# Mutating a nanobody against a PRC-barrel protein

The target is a PRC-barrel domain-containing protein from Thermoproteota.

Target sequence: MDSQIYQSRRKGYSIIDHRFEGRSLEVYTIDGEKLIGLVDEVAAHEIGMYVENNPIIIERASILYMVSGLSDLHGSSECCEKEYILDEDFIGVDVELRLINGQEIGGRIVKITKNEIGIAQGNRALIIPRSKISFIRVGGR

Starting nanobody, numbered sequentially: QLQLVESGGGLVQAGGSMRLSCAASRNFDDLPTGWHRQAPGKQRELVAKIYGDLKKYADSVKGRFTISRDNTKNTVYLQMNSLKVEDTAVYYCAAADSSDREYYWGQGTQVTVSS

This is the structural model for those sequences.
């Protein structure tokens, strides 16, 4: 098989990659939300945005579609080394979590693993699979 | 419309400490704010960012750098400890205002770490 033709192409798994950091984006989620703001950070499974100046972490699997300027699609796409934005740095942070069914969960993140997030609400913990999260909003102030 | 002014850079020996300051022209408590750096011949990279209780750091600086904010002074700080030669870069303060759809950047301050 002749690999020379293959070398002339760049391969990308996601249109929205790190080159969108700092650009505007509209995101429509499966729970029915419209999130419009500035792209902050892009990872393989998540997009970080500032929406109304709040950090929002959106699970790519929960996105129905996104809207950008047509000129923003120019060039080759390259996917991200980082898999998740929602990581151990969020332990101790108060968040509002939106589930894929539209349910909202507020609380403090107390544990983060590859597959599950632990949220404290008073004396109880909610254990939420990442696959059931639509997006997370960080509360400011 | 938001102006950011960095200060505190300079020359320091490896293993030393330095604190950078970023003063804003107006209140920016509700804006995500952070520090980026750019070494010669490299792309600008995030160093640290702060929003409320959320603080995030690049892996290369975790445990050595601390971001903090003093809202009474409209100022964000970067405390840099255990400095390494590879920390040499121009450090930029940035703030995002999604209602303006703008990132605001300071002019940059040079940090040089000598061995």
């Amino acid at each position: 098989m002749d690999s020379q033709i293959y070398q002339s192409r760049r391969k990308g798994y996601s249109i929205i990659d790190h080159r969108f950091e700092g650009r505007s984006l509209e995101v429509y989620t499966i729970d029915g939300e419209k999130l419009i703001g500035l792209v902050d950070e892009v990872a393989a499974h998540e997009i970080g945005m500032y929406v109304e100046n709040n950090p929002i972490i959106i699970e790519r699997a929960s996105i129905l579609y996104m809207v950008s300027g047509l000129s923003d699609l120019h060039g080759s796409s390259e996917c991200c080394e980082k898999e998740y934005i929602l990581d151990e740095d969020f332990i101790g942070v108060d968040v509002e979590l939106r589930l894929i069914n539209g349910q909202e969960i507020g609380g403090r993140i107390v544990k983060i693993t590859k597959n599950e997030i632990g949220i404290a609400q008073g004396n109880r913990a909610l254990i939420i699979p990442r696959s059931k999260i639509s997006f997370i909003r960080v509360g400011g102030r | 419309q938001l102006q950011l002014v960095e200060s505190g850079g300079g020359l320091v020996q490896a293993g030393g400490s330095m604190r950078l300051s970023c003063a804003a022209s107006r209140n920016f408590d509700d804006l995500p704010t952070g520090w980026h750096r750019q070494a010669p011949g490299k792309q600008r990279e995030l160093v640290a960012k702060i929003y409320g209780d959320l603080k995030k750091y690049a892996d290369s600086v975790k445990g050595r750098f601390t971001i903090s904010r003093d809202n009474t002074k409209n100022t964000v700080y970067l405390q840099m400890n255990s400095l390494k030669v590879e920390d040499t870069a121009v450090y930029y303060c940035a703030a995002a205002d999604s209602s303006d759809r703008e990132y605001y950047w300071g002019q940059g301050t040079q940090v040089t770490v000598s061995s």

Every structure and binding outcome here is computed, not measured.

## Contacts across the CDR loops

Round 1 mutates binder Asp29 to Tyr, Pro32 to Trp and Lys56 to Phe. The combination is predicted to be very harmful to binding, and no reliable pose emerges. In the starting design, our first baseline, Asp29 has no steady partner, Pro32 rests against target Tyr50 and Asn53, and Lys56 pairs with target Asp87 and hydrogen-bonds to the Ile85 backbone. Crowding at 32 or lost charge at 56 could be responsible.

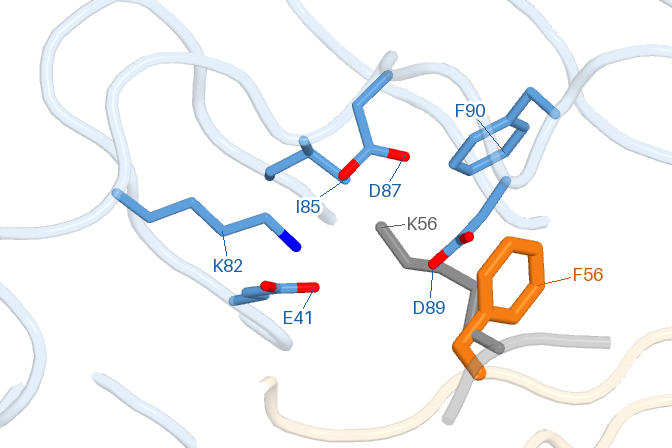
Lys56 to Phe near target Ile85, Asp87 and Phe90, with the old side chain gray, the new one orange and target residues blue. In every panel, a dashed line is a polar contact in that particular model; the description keeps to bonds found in a majority of the models.

Round 2 mutates binder Pro32 to Trp, Ser99 to Thr and Arg101 to Ile. We'd expect binding far weaker than the baseline's, and again the binder cannot be placed with confidence. Ser99 and Arg101 only graze the target beforehand. Suspicion falls on the bulky Trp32 shared with round 1, though it is never tested alone.

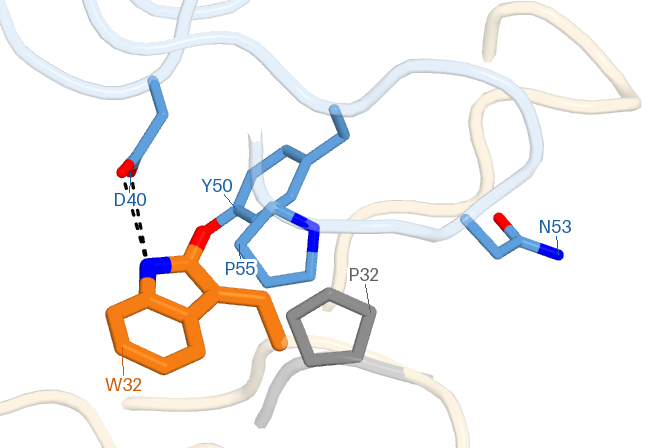
Pro32 to Trp beside target Tyr50, Asn53 and Pro55.

## CDR3 and the target surface around Tyr50

Round 3 mutates binder Ser99 to Arg, Glu102 to Arg and Tyr103 to Trp. By the model's reckoning, this is a stronger binder, and it becomes the baseline. Where Ser99 brushes target Asn53, the longer, positive Arg99 reaches a salt bridge with Glu52. Binder position 102 still only skims target Leu38. Trp103 keeps the packing against target Gly22 and Tyr50, but gives up the tyrosine's Leu38 contact and hydrogen bond to the Val39 backbone.

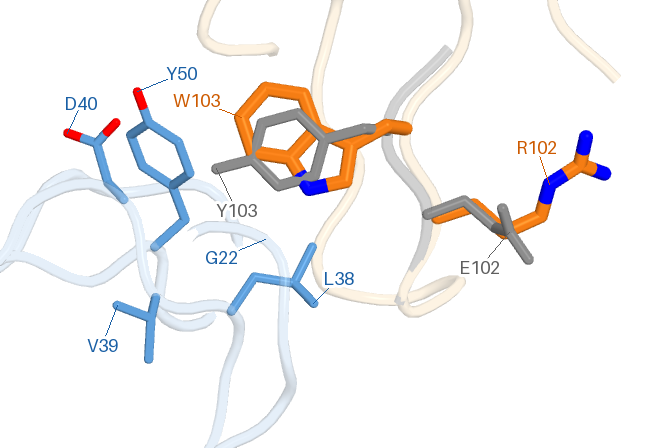
Tyr103 to Trp and Glu102 to Arg, with target Gly22, Leu38, Val39 and Tyr50.

Round 4 mutates binder Ser98 to Val. The predicted complex is looser than the baseline's. Serine sits against target Leu38 and Tyr50 while hydrogen-bonding to the Glu52 and Asn53 backbones and the Asn53 side chain. Valine keeps the packing and the bond made by its own backbone, but has no hydroxyl, which probably leaves this target loop less well held.

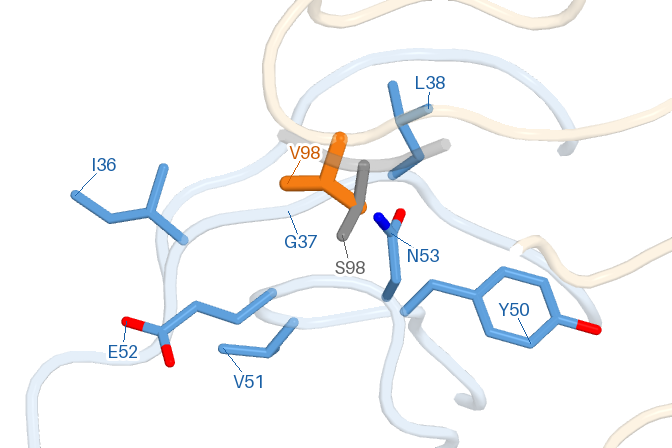
Ser98 to Val among target Leu38, Tyr50, Glu52 and Asn53.

Round 5 reverts binder Arg99 to Ser. The reversion is predicted to harm binding. The salt bridge to target Glu52 gives way to a faint touch on Asn53. This isolates one part of round 3 and suggests that Arg99 contributes in this baseline, so it stays.

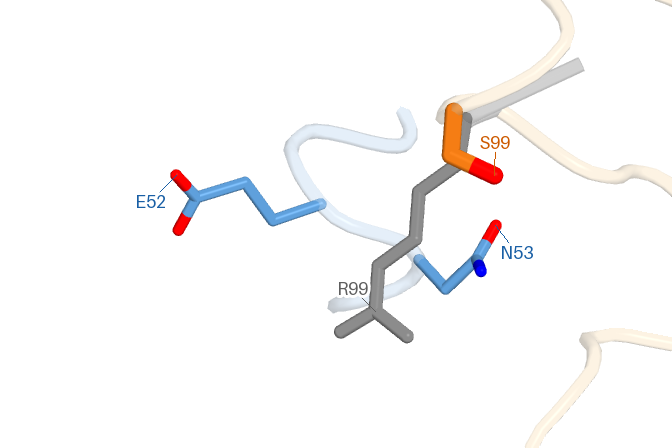
Arg99 to Ser beside target Glu52 and Asn53.

## CDR2 and the patch around target Phe90

Round 6 mutates binder Leu54 to Phe and Lys56 to Arg. We'd expect stronger binding than the baseline's, and both mutations carry forward. Phe54 lies against target Phe90 and Val93, as leucine does, though without the Val138 contact. Arg56 keeps lysine's salt bridges to target Glu41 and Asp87, and trades packing on Asp89 and Phe90 for a bridge to Asp89. An aromatic ring plausibly suits the hydrophobic patch, and a broad guanidinium group the neighbouring acids, but their contributions cannot be separated.

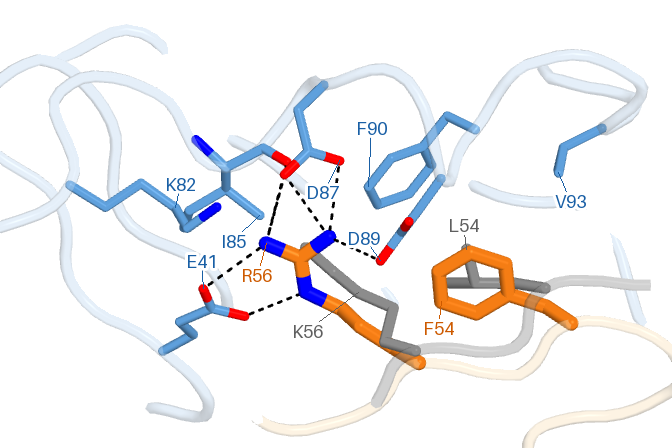
Lys56 to Arg and Leu54 to Phe, with target Glu41, Asp87, Asp89, Phe90 and Val93.

Round 7 mutates binder Phe54 to Met and, in CDR3, Arg101 to Trp. The model makes this a much weaker binder than the baseline. Met54 retains target Phe90 but loses Val93, while Trp101 turns a marginal contact into packing against target Ile36 and Gly37. Elsewhere, binder Pro32 leaves target Asn53, and binder Tyr51 loses its hydrogen bond to target Asn54. Either mutation might be shifting how the binder sits.

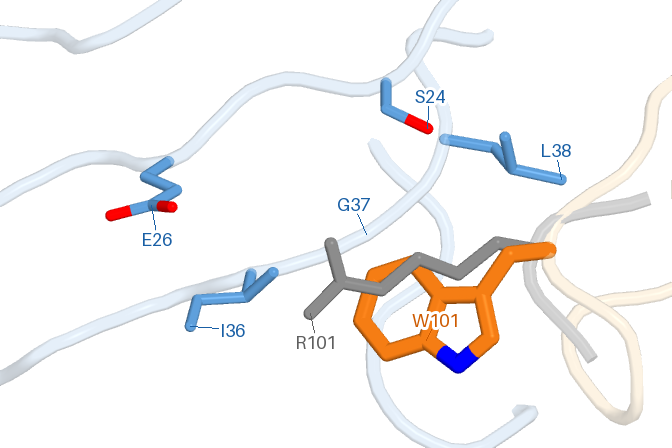
Arg101 to Trp near target Ser24, Ile36, Gly37 and Leu38.

## CDR3 at target Asn53

Round 8 mutates binder Asp97 to Leu. The modelled complex is likely looser than the baseline's. Leucine cannot replace aspartate's hydrogen bond to target Asn53 and hardly reaches the surface. Neighbouring Ser98 exchanges its packing against target Leu38 and Tyr50 for Glu52 and Asn53, and loses its bond to the Glu52 backbone. Asp97 may therefore also help position the loop.

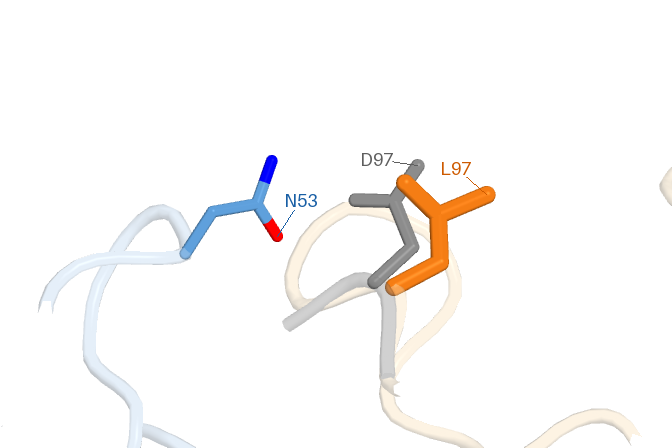
Asp97 to Leu beside target Asn53.

Round 9 mutates binder Ser98 to Met. The computed effect on binding is harmful. Methionine spreads over more of the target, adding Gly37, Glu52 and Asn53 to its packing, but the hydroxyl's hydrogen bonds vanish, as does the bond from binder Asp97 to target Asn53. As with valine, extra packing apparently cannot repay the lost polar contacts.

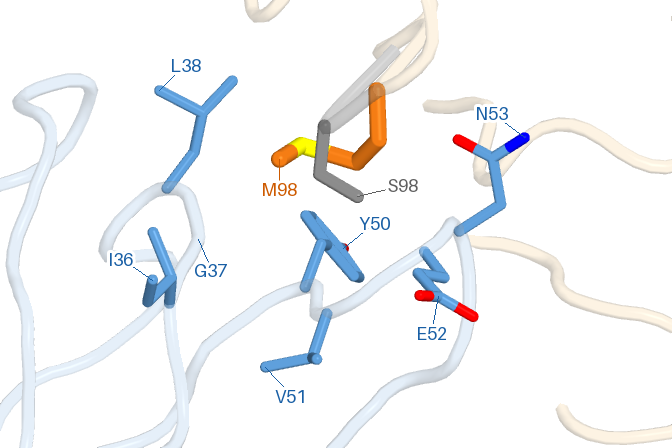
Ser98 to Met among target Gly37, Leu38, Tyr50, Glu52 and Asn53.

## CDR2 and CDR3 across the interface

Round 10 mutates binder Phe54 to Asn and Arg56 to His. We'd expect binding weaker than the baseline's. Small, polar Asn54 loses target Phe90 and only skirts Val93. His56, shorter and mostly neutral, makes neither arginine's salt bridges nor its bond to the target Ile85 backbone. Binder Asp59 also ends up near target Asp89, a possible repulsion.

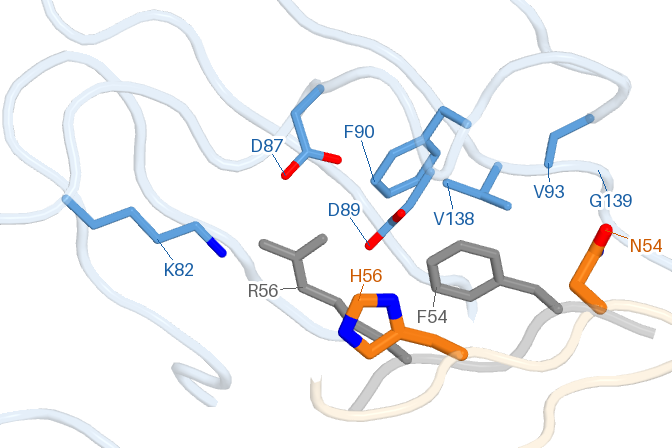
Arg56 to His and Phe54 to Asn, with target Asp87, Asp89, Phe90 and Val93.

Round 11 mutates binder Leu31 to Asn, Arg56 to Ile and Asp97 to His. By the model's reckoning, this binder is far weaker than the baseline, with no dependable pose. Leu31, in CDR1, is only marginally in contact beforehand. The likelier costs are Arg56's salt bridges and Asp97's hydrogen bond to target Asn53.

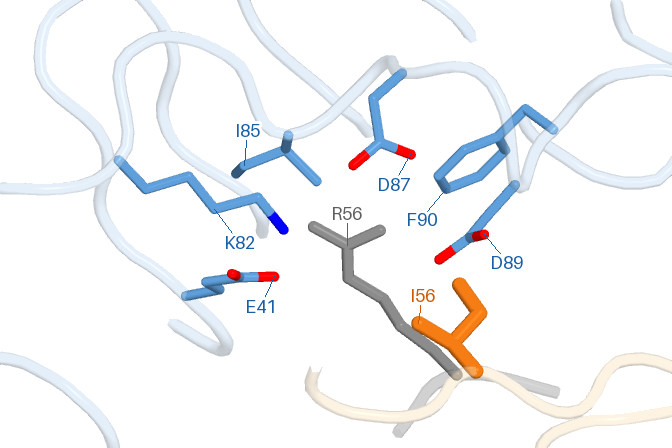
Arg56 to Ile near target Glu41, Ile85, Asp87 and Asp89.

Round 12 mutates binder Lys49 to Val and Ser98 to Val. The predicted complex is far looser than the baseline's, and its geometry is uncertain. Val98 is already unfavorable alone, on an earlier baseline. The larger drop here suggests a further cost from removing Lys49's salt bridges to target Asp40 and Glu41.

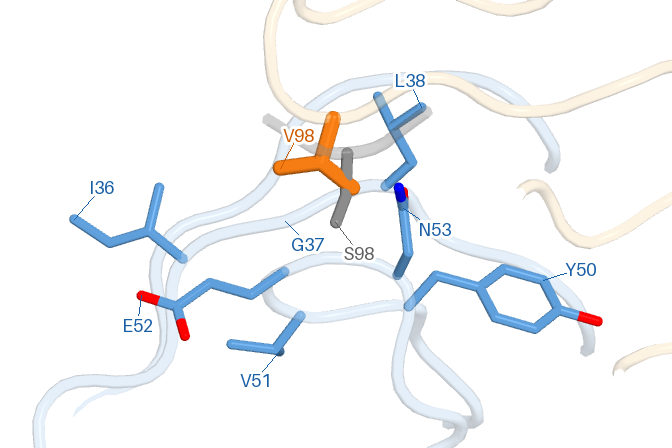
Ser98 to Val, with target Leu38, Tyr50, Glu52 and Asn53.

Round 13 mutates binder Lys49 to Tyr and Tyr51 to His. The pair is predicted to be very harmful to binding and yields no trustworthy pose. The charge facing target Asp40 and Glu41 is again removed. Histidine may also fail to reproduce Tyr51's hydrogen bonds and packing along target Asn53, Asn54 and Pro55.

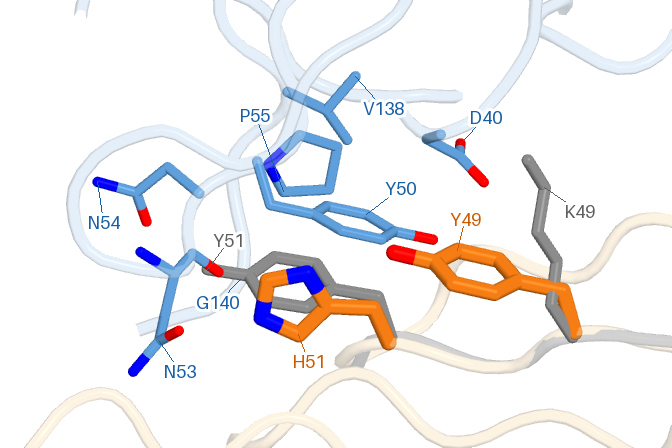
Tyr51 to His and Lys49 to Tyr, laid onto the earlier design's pose, with target Asp40, Asn53, Asn54 and Pro55.

Round 14 mutates binder Lys55 to Pro. We'd expect stronger binding, and this becomes the baseline. Neither residue steadily touches the target. However, binder Tyr51 gains packing against target Tyr50, Phe90 and Val138 while losing its bond to Asn54, and binder Arg56 loses its bridges to target Asp87 and Asp89. Proline restricts the backbone and may settle CDR2 into a better-packing shape, though the contacts alone do not establish why it helps.

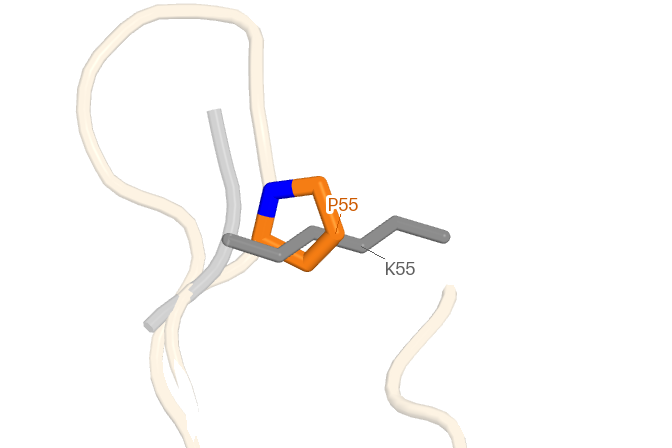
Lys55 to Pro, with no target residue close enough to draw.

Round 15 mutates binder Arg99 to Asn and Arg102 to Glu. The model rates this about as good a binder as the baseline, which is kept. Both positions only graze the target before and after; Arg99 no longer bridges to target Glu52 in this baseline, which may explain the contrast with round 5. Binder Ser98 gains a bond to the target Tyr50 backbone, while binder Ala96 loses its packing on that residue.

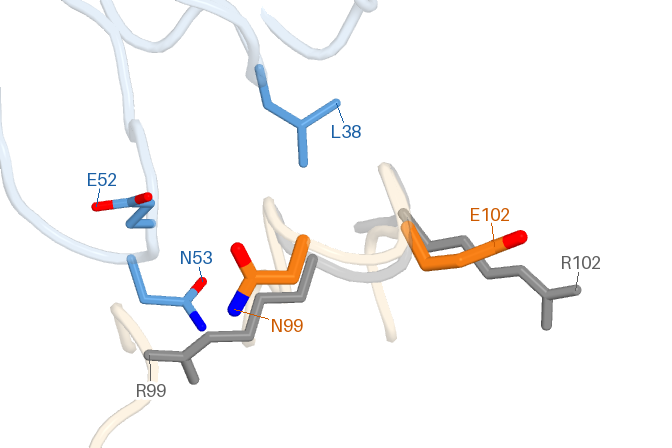
Arg99 to Asn and Arg102 to Glu, with target Leu38, Glu52 and Asn53.

Round 16 mutates binder Arg56 to Lys and Ser98 to Gly. The modelled complex is likely much looser than the baseline's. Lys56 keeps target Phe90 and pairs with Asp87 and Asp89 in place of Glu41. Gly98 retains only its backbone bond to target Asn53. Binder Asp97 also loses its bond to Asn53, and binder Tyr51 its packing against target Tyr50. Rounds 4 and 9 make the missing serine the likelier cause, although lysine may contribute.

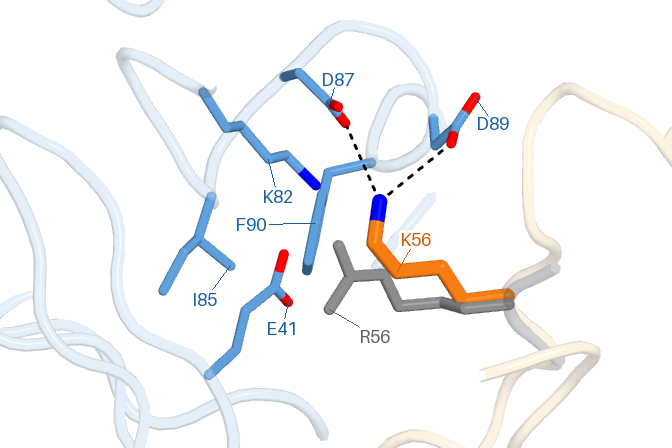
Arg56 to Lys near target Glu41, Asp87, Asp89 and Phe90.

## The whole interface

The best design comes from round 14 and is predicted to bind far better than the start, with a confidently modelled interface. It carries Leu54 to Phe, Lys55 to Pro, Lys56 to Arg, Ser99 to Arg, Glu102 to Arg and Tyr103 to Trp.

Final sequence: QLQLVESGGGLVQAGGSMRLSCAASRNFDDLPTGWHRQAPGKQRELVAKIYGDFPRYADSVKGRFTISRDNTKNTVYLQMNSLKVEDTAVYYCAAADSRDRRWYWGQGTQVTVSS

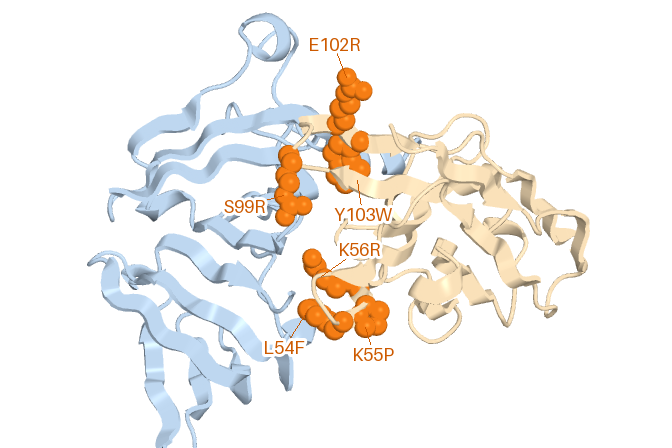
The final complex, with the target pale blue, the binder pale orange and side chains that differ from the start as orange spheres.

In CDR3, the predictions favor small hydrogen-bonding residues, Asp97 and Ser98, against the target's Glu52–Asn53 loop. Single mutations support both. Binder Pro32, Ala96 and aromatic Trp103 pack around target Tyr50. Binder Arg99 appears useful when it reaches target Glu52, while position 102 seems to accept either charge.

In CDR2, they favor positive residues at 49 and 56 facing the target's acids, aromatic Tyr51 and Phe54 on the hydrophobic patch of target Phe90, Val93 and Val138, and proline at 55. Apart from the proline, these preferences are inferred from combined mutations.

The predictions argue against hydrophobic replacements at binder 97 or 98, even when they add packing. More tentatively, they also argue against glycine at 98, a bulky residue at 32, methionine or asparagine at 54, and removing the positive charge at 49 or 56.